We begin with a nanobody of 119 residues, modelled against the bacterial CRISPR-associated endoribonuclease Cas2. Nothing here is measured in a lab: structures and outcomes alike are computed predictions.

Here is the target: MARRRHLIAYDIADERRLRRVVKVMESYGERLQYSVFLCDMSPGGLARWRSEILDVIDLSVDSVVVIDVGSPGQEDLTVIGAPRTLPRSGAMIV

And here is the starting binder: QVQLVESGGGLVQPGGSLRLSCAASGSILGMDIVGWYRQAPGEQRESVASMSRMGNTNYADSVKGRFTISRDNAKNTVALQMNSLKPEDTAVYYCHAFDVGSSSDDDYWGQGTQVTVSS

Structure prediction before any mutation:
């Protein structure tokens, strides 16, 4: 299945849950900034990711935002300032 | 390095109130989590209250409705307002800051301040 690129941002209010969320995110993608990841996932990967995140977060206080930004390498991604680790292919550094 | 210094602990009667304060030597605005832990004799250290960078709060069930965490970014401080104190709240309270950094996870702890709730 073709992978789609997702920009994922989160706000987690507890240290233990935050550590667990970061481990999940690191298994699916690359950190762009504090609490912001870029993850290339197939539809099946996205479903698994969603299940793992729901097992970790507290829905009453935590939040996660997911934006599908298209096929990897097709997005208009620009990094201004200090270099960041980005997923391979499709990333641009300015 | 961030240094954290707690103040405001002491002896108080059941039903009383205390306000703990934590002053930081470096900016706490960039920390992923700031908060308070406590440890009673013979027990494990437990999270009491925490706050995310965005200001969302989390509380232990045992203190919900009685304790309030707040942050003063201009003064670079974190506070814990403790109301309706019970003998079970007796513990050493630690200020805590945590950052999931690009190079390492960083935990910062204060020295602790004693809170004793007794008649």
């Amino acid at each position: 299945m073709a992978r789609r690129r997702h920009l994922i941002a989160y706000d987690i209010a507890d240290e233990r849950r935050l550590r667990r969320v970061v481990k999940v995110m690191e298994s699916y993608g690359e950190r762009l900034q504090y609490s912001v990841f870029l993850c290339d996932m197939s539809p099946g990967g996205l479903a698994r990711w969603r299940s793992e995140i729901l097992d970790v977060i507290d829905l009453s206080v935590d939040s996660v935002v997911v934006i599908d930004v298209g096929s990897p390498g097709q997005e208009d991604l620009t990094v201004i300032g200090a270099p960041r680790t980005l997923p391979r292919s499709g990333a641009m550094i300015v | 390095q961030v240094q954290l210094v707690e103040s405001g602990g002491g002896l108080v009667q059941p039903g009383g109130s205390l306000r703990l304060s934590c002053a930081a030597s470096g900016s706490i605005l960039g920390m992923d989590i700031v908060g308070w832990y406590r440890q009673a004799p013979g027990e494990q250290r437990e999270s009491v209250a925490s706050m995310s960078r965005m200001g969302n709060t989390n509380y232990a069930d045992s203190v919900k409705g009685r304790f309030t965490i707040s942050r003063d970014n201009a003064k670079n401080t974190v506070a814990l307002q403790m109301n309706s104190l019970k003998p079970e709240d007796t513990a050493v309270y630690y200020c805590h800051a945590f950052d999931v950094g690009s190079s390492s996870d960083d935990d910062y702890w204060g020295q602790g301040t004693q809170v004793t709730v007794s008649s």

Numbering is sequential along each chain, not by an antibody scheme. The binder's CDR1 rests against target A13, D14 and L18. In CDR2, S52 and N56 hydrogen-bond to target D11, while framework Y37 bonds to target E15. CDR3 lays F98 and V100 along the target helix carrying L18, R19 and V22. We compare each step with the incumbent, the best design so far.

## Step 1: N56R

N56R yields a binder predicted to grip the target more firmly than the starting design. Arginine keeps asparagine's hydrogen bond to the target's V61 backbone, adds one to S63, and turns the bond with D11 into a salt bridge. A long, positive side chain seems to suit this acidic spot, even though binder D105 loses its bridge to target R19. This becomes our incumbent.

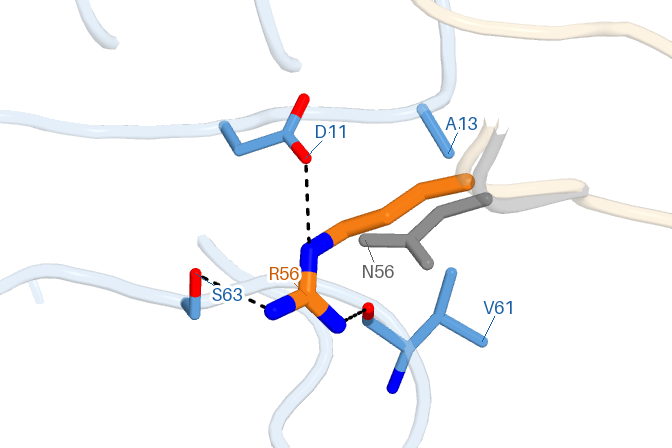
N56R beside target D11, A13, V61 and S63, with the old side chain gray, the new one orange and target residues blue. Dashes in these pictures mark polar contacts in a single prediction; the text counts only contacts that most of the models share.

## Step 2: M54Y/H96K

Now the binder is changed by M54Y/H96K, with no net effect on predicted binding. Tyrosine leans on target D11 as methionine does. Lysine replaces histidine's hydrogen bond to target E15 with a salt bridge, but sits near the positive target R19, so attraction and repulsion may cancel. The incumbent stays.

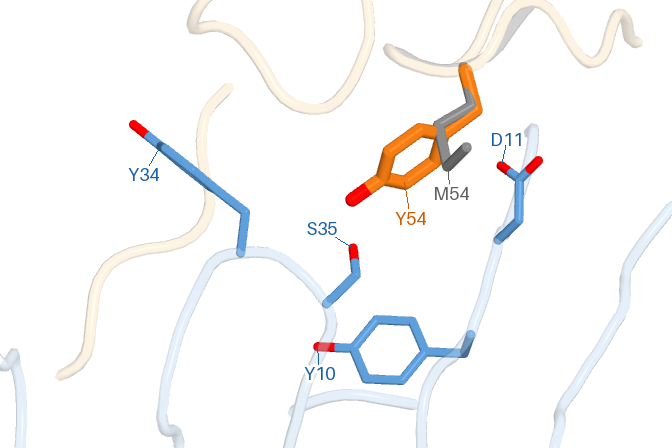
M54Y beside target Y10, D11, Y34 and S35.

## Step 3: S52R

In the S52R variant, predicted recognition of the target is far poorer. Serine hydrogen-bonds to target D11; with arginine, the binder cannot be placed reliably. Positive charge near D11 is evidently not enough, and this position probably lacks room. We keep serine.

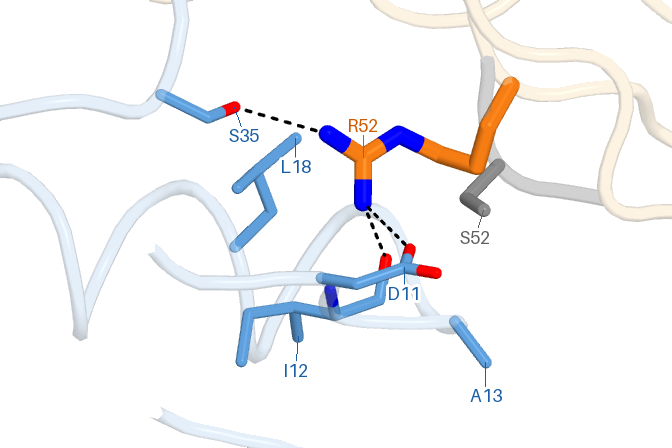
S52R beside target D11, I12 and A13.

## Step 4: S52T/F98V

With S52T/F98V built in, the target is expected to find the binder a much looser partner. In the incumbent, serine bonds to target D11 and phenylalanine covers target E15, L18 and R19. The variant has no trustworthy pose, so we cannot divide the blame. Both swaps are dropped.

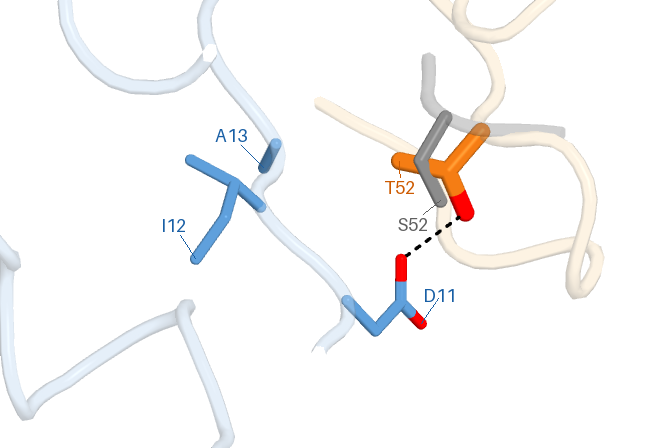
S52T beside target D11, I12 and A13.

## Step 5: D99A

The D99A variant is predicted to bind about as tightly as the incumbent. Aspartate only grazes target Y34, and alanine makes no lasting contact, while binder D105 regains its bridge to target R19. The aspartate apparently contributes little, and the incumbent stands.

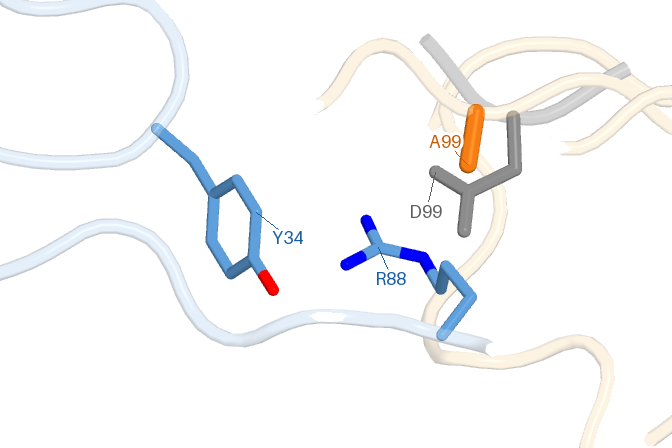
D99A beside target Y34 and R88.

## Step 6: D32E/I33L

Computed binding after D32E/I33L is better than the incumbent's. Glutamate, one carbon longer, still touches target L18 but also reaches Y34 and hydrogen-bonds to the side chain and backbone of S35. Leucine stays on target A13 and D14, trading L18 for E15. The extra reach plausibly helps, though this step cannot separate the swaps. We carry both forward.

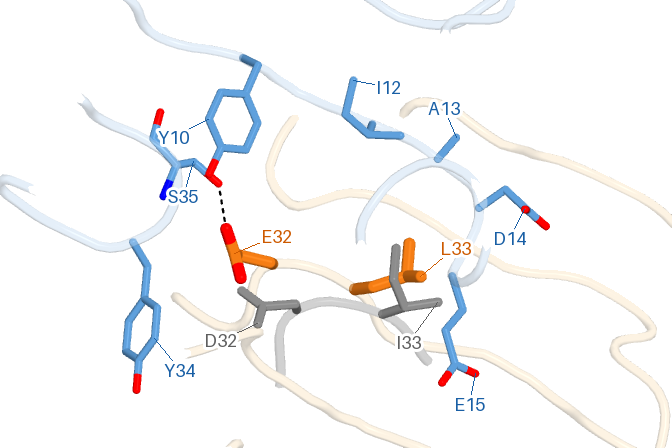
D32E/I33L beside target A13, D14, E15, Y34 and S35.

## Step 7: S102D

S102D yields a binder modelled to hold on about as firmly as the incumbent. Serine hydrogen-bonds to target E26 and R31. Aspartate forms a salt bridge with R31 but faces the like charge of E26, which may offset the gain. Serine stays.

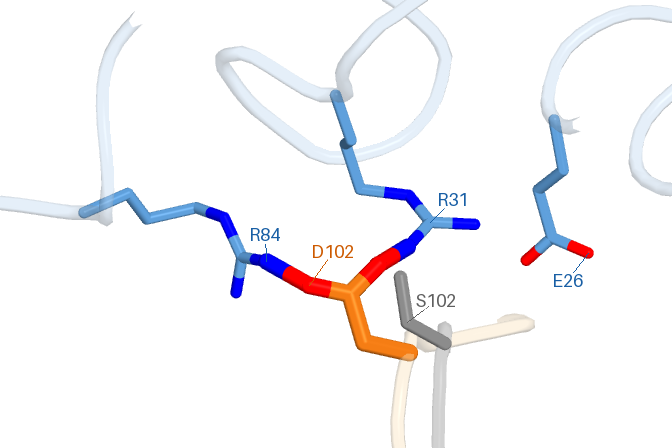
S102D beside target E26, R31 and R84.

## Step 8: S52R/R56Y

Next comes S52R/R56Y, and what follows for predicted binding is severe impairment. Both original residues engage target D11, with binder R56 also bonding to target V61 and S63; the variant finds no dependable placement. S52R is this damaging alone, so we learn little about tyrosine. Neither swap is kept.

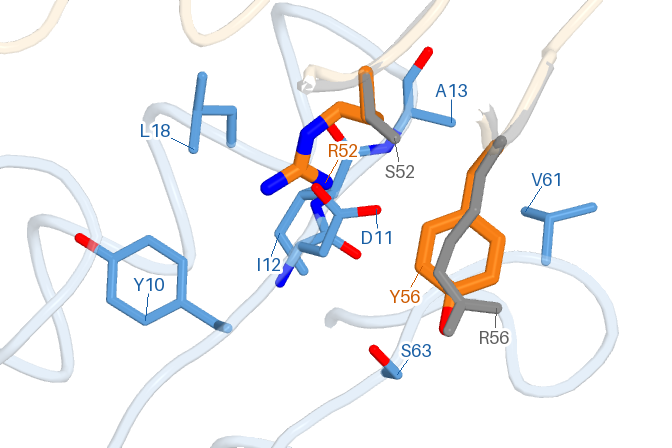
S52R/R56Y laid onto the earlier design's pose, near target D11, A13, V61 and S63.

## Step 9: S50L/D99G

In the S50L/D99G variant, predicted recognition improves over the incumbent. Leucine gives up serine's hydrogen bond to the target's A13 backbone and only brushes A13, D14 and E15. Where aspartate rests against target Y34, glycine bonds to it through its backbone, perhaps because it can adopt angles other residues resist. Binder L33 also gains contact with target L18. We cannot credit either swap alone, and both join the incumbent.

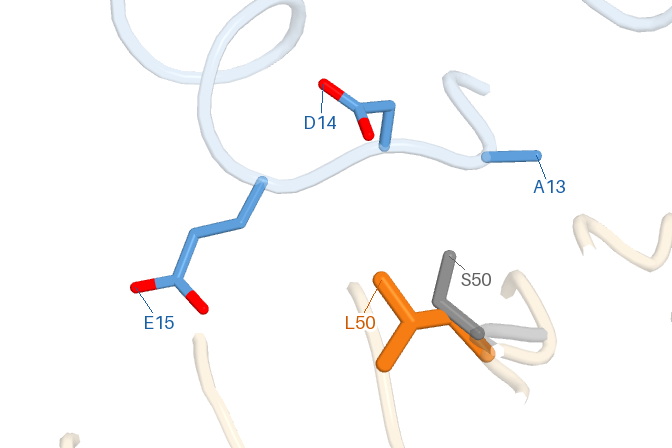
S50L beside target A13, D14 and E15.

## Step 10: G99A/V100F

Introduce G99A/V100F, and the target is predicted to find a looser partner. Alanine touches target Y34 but lacks glycine's backbone bond. Phenylalanine adds target R19 to valine's contacts with L18 and V22, yet loses the backbone bond to R31. Binder S102 and D105 also let go of target R31 and R19, suggesting that added bulk shifts the loop. We keep the incumbent.

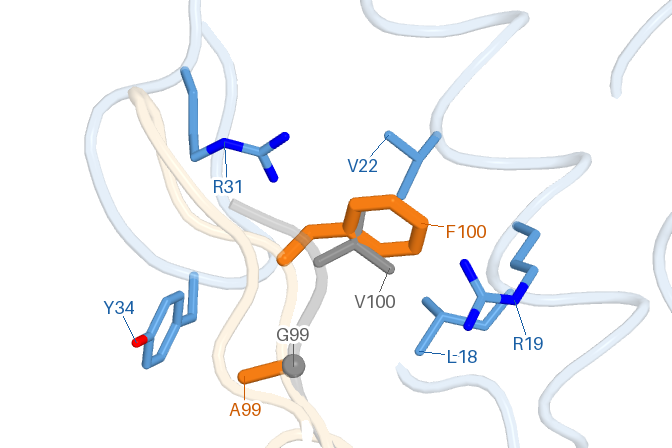
G99A/V100F beside target L18, R19, V22, R31 and Y34.

## Step 11: F98M

The F98M variant is computed to bind more tightly than the incumbent. Phenylalanine spans target E15, L18 and R19, whereas methionine touches only E15, so its own contacts do not explain the gain. Elsewhere, binder V100 picks up target R19, and the backbone of binder D106 bonds to target Y34. A slimmer, flexible side chain may let the loop settle. Methionine goes forward.

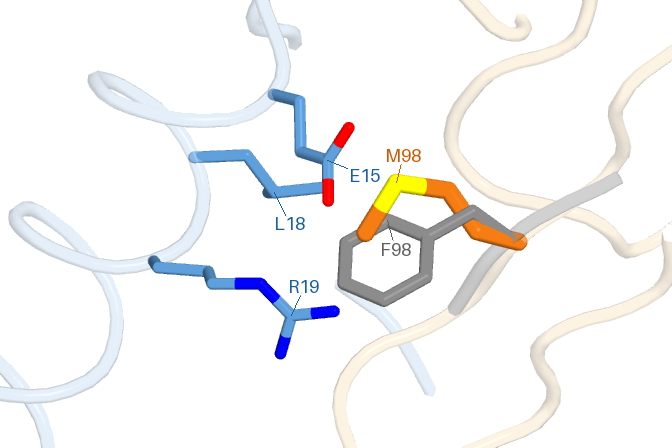
F98M beside target E15, L18 and R19.

## Step 12: S52K/D106N

After S52K/D106N, predicted binding is far worse. The incumbent's serine bonds to target D11 and its aspartate to target Y34, but the variant's placement is too uncertain to read contacts. Crowding at binder position 52 would fit the earlier steps, though D106N may contribute. We discard both.

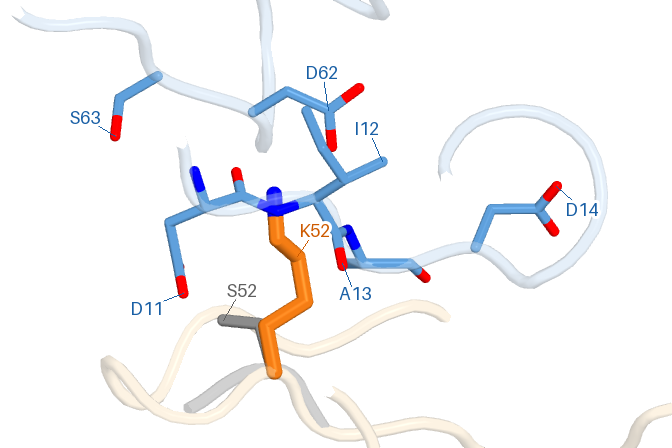
S52K laid onto the earlier design's pose, near target D11, A13, D14 and D62.

## Step 13: S102R

S102R gives a binder expected to grip less firmly. Serine's hydrogen bond to target R31 gives way to a glancing contact, and binder V100 loses its hold on target R19 and R31. Repulsion between the new arginine and R31 is a likely cause. The incumbent remains.

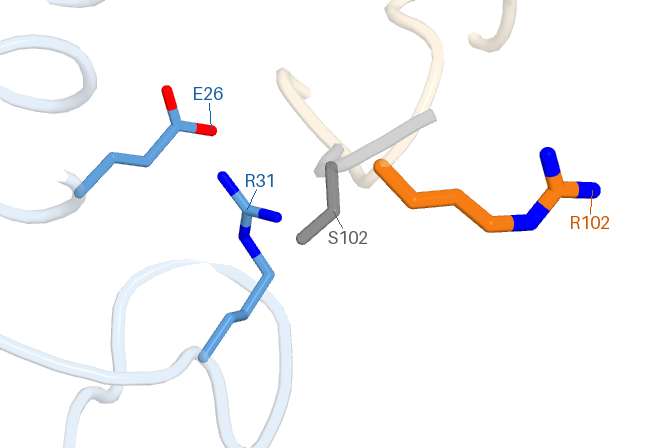
S102R beside target E26 and R31.

## Step 14: E32D

The binder is changed by E32D, and modelled binding falls sharply. Aspartate still meets target L18, Y34 and the S35 side chain, but misses the S35 backbone. Binder G99 also loses its bond to target Y34. With charge unchanged, this single swap points to the value of glutamate's length in the present design. We keep glutamate.

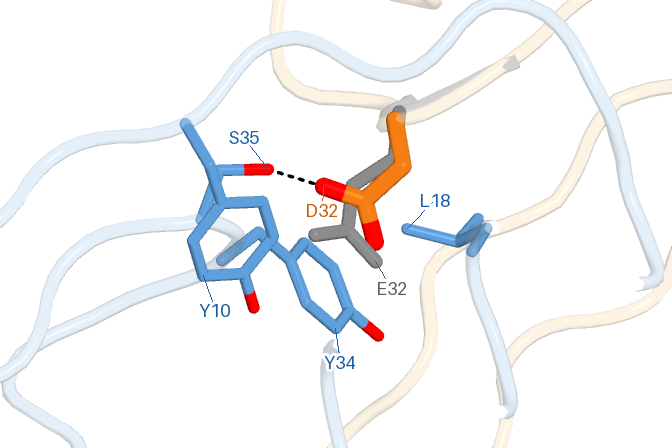
E32D beside target Y10, L18, Y34 and S35.

## Step 15: G99S/V100P

In the G99S/V100P variant, predicted recognition is much poorer. Serine touches target Y34 without glycine's backbone bond, and proline loses valine's contact with target V22. Binder G101 and S102 lose their bonds to target R31, and new contacts from binder E32 to target Y10 and R31 do not compensate. A stiffer loop may be responsible. Neither swap goes forward.

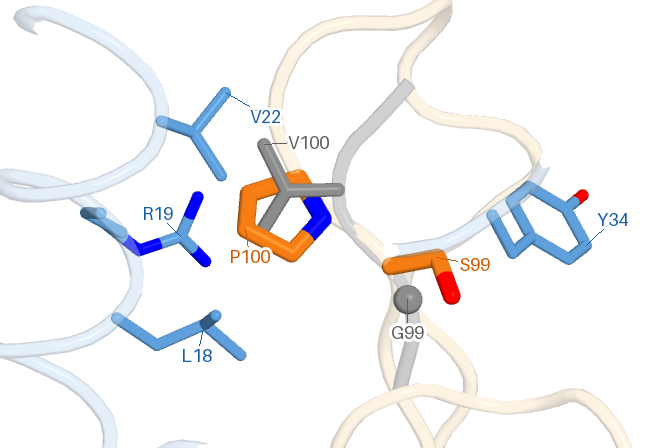
G99S/V100P beside target L18, R19, V22 and Y34.

## Step 16: S102D

Put S102D into the present incumbent, and the target is predicted to find an essentially unchanged partner. A salt bridge replaces serine's hydrogen bond to target R31, while binder V100 slips off target R19. That looks like an even trade, and serine stays.

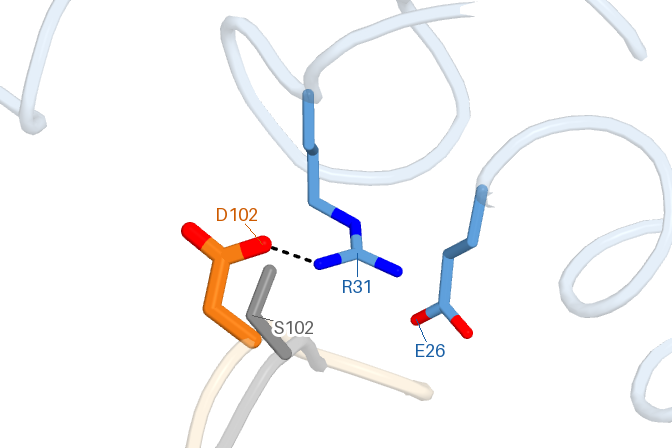
S102D beside target E26 and R31.

## What this target wants

The best design is the one from step 11, carrying D32E/I33L/S50L/N56R/F98M/D99G. It is predicted to bind far better than the start, with a confidently modelled interface.

Here is its sequence: QVQLVESGGGLVQPGGSLRLSCAASGSILGMELVGWYRQAPGEQRESVALMSRMGRTNYADSVKGRFTISRDNAKNTVALQMNSLKPEDTAVYYCHAMGVGSSSDDDYWGQGTQVTVSS

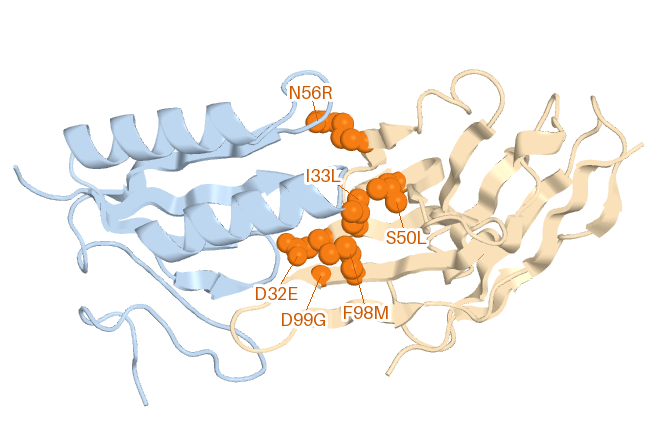
The whole final complex, target pale blue and binder pale orange, with side chains that differ from the start as orange spheres.

In CDR1, the predictions favor glutamate at binder position 32, long enough to reach the target's S35 backbone. In CDR2, they favor a small serine at 52, bonded to target D11, and arginine at 56, although the final model retains only that arginine's bond to the target's V61 backbone. The leucines at binder positions 33 and 50 arrive with other swaps, so their own worth is unresolved.

In CDR3, the predictions favor flexible methionine at 98 and, on the evidence of paired swaps, glycine at 99 and compact valine at 100. That stretch covers the target helix while its backbone bonds to target Y34 and R31. Binder position 102 accepts serine or aspartate.

They steer us away from long, positive side chains at binder position 52, a shorter acid at 32, arginine at 102, and added bulk or stiffness across 99 and 100.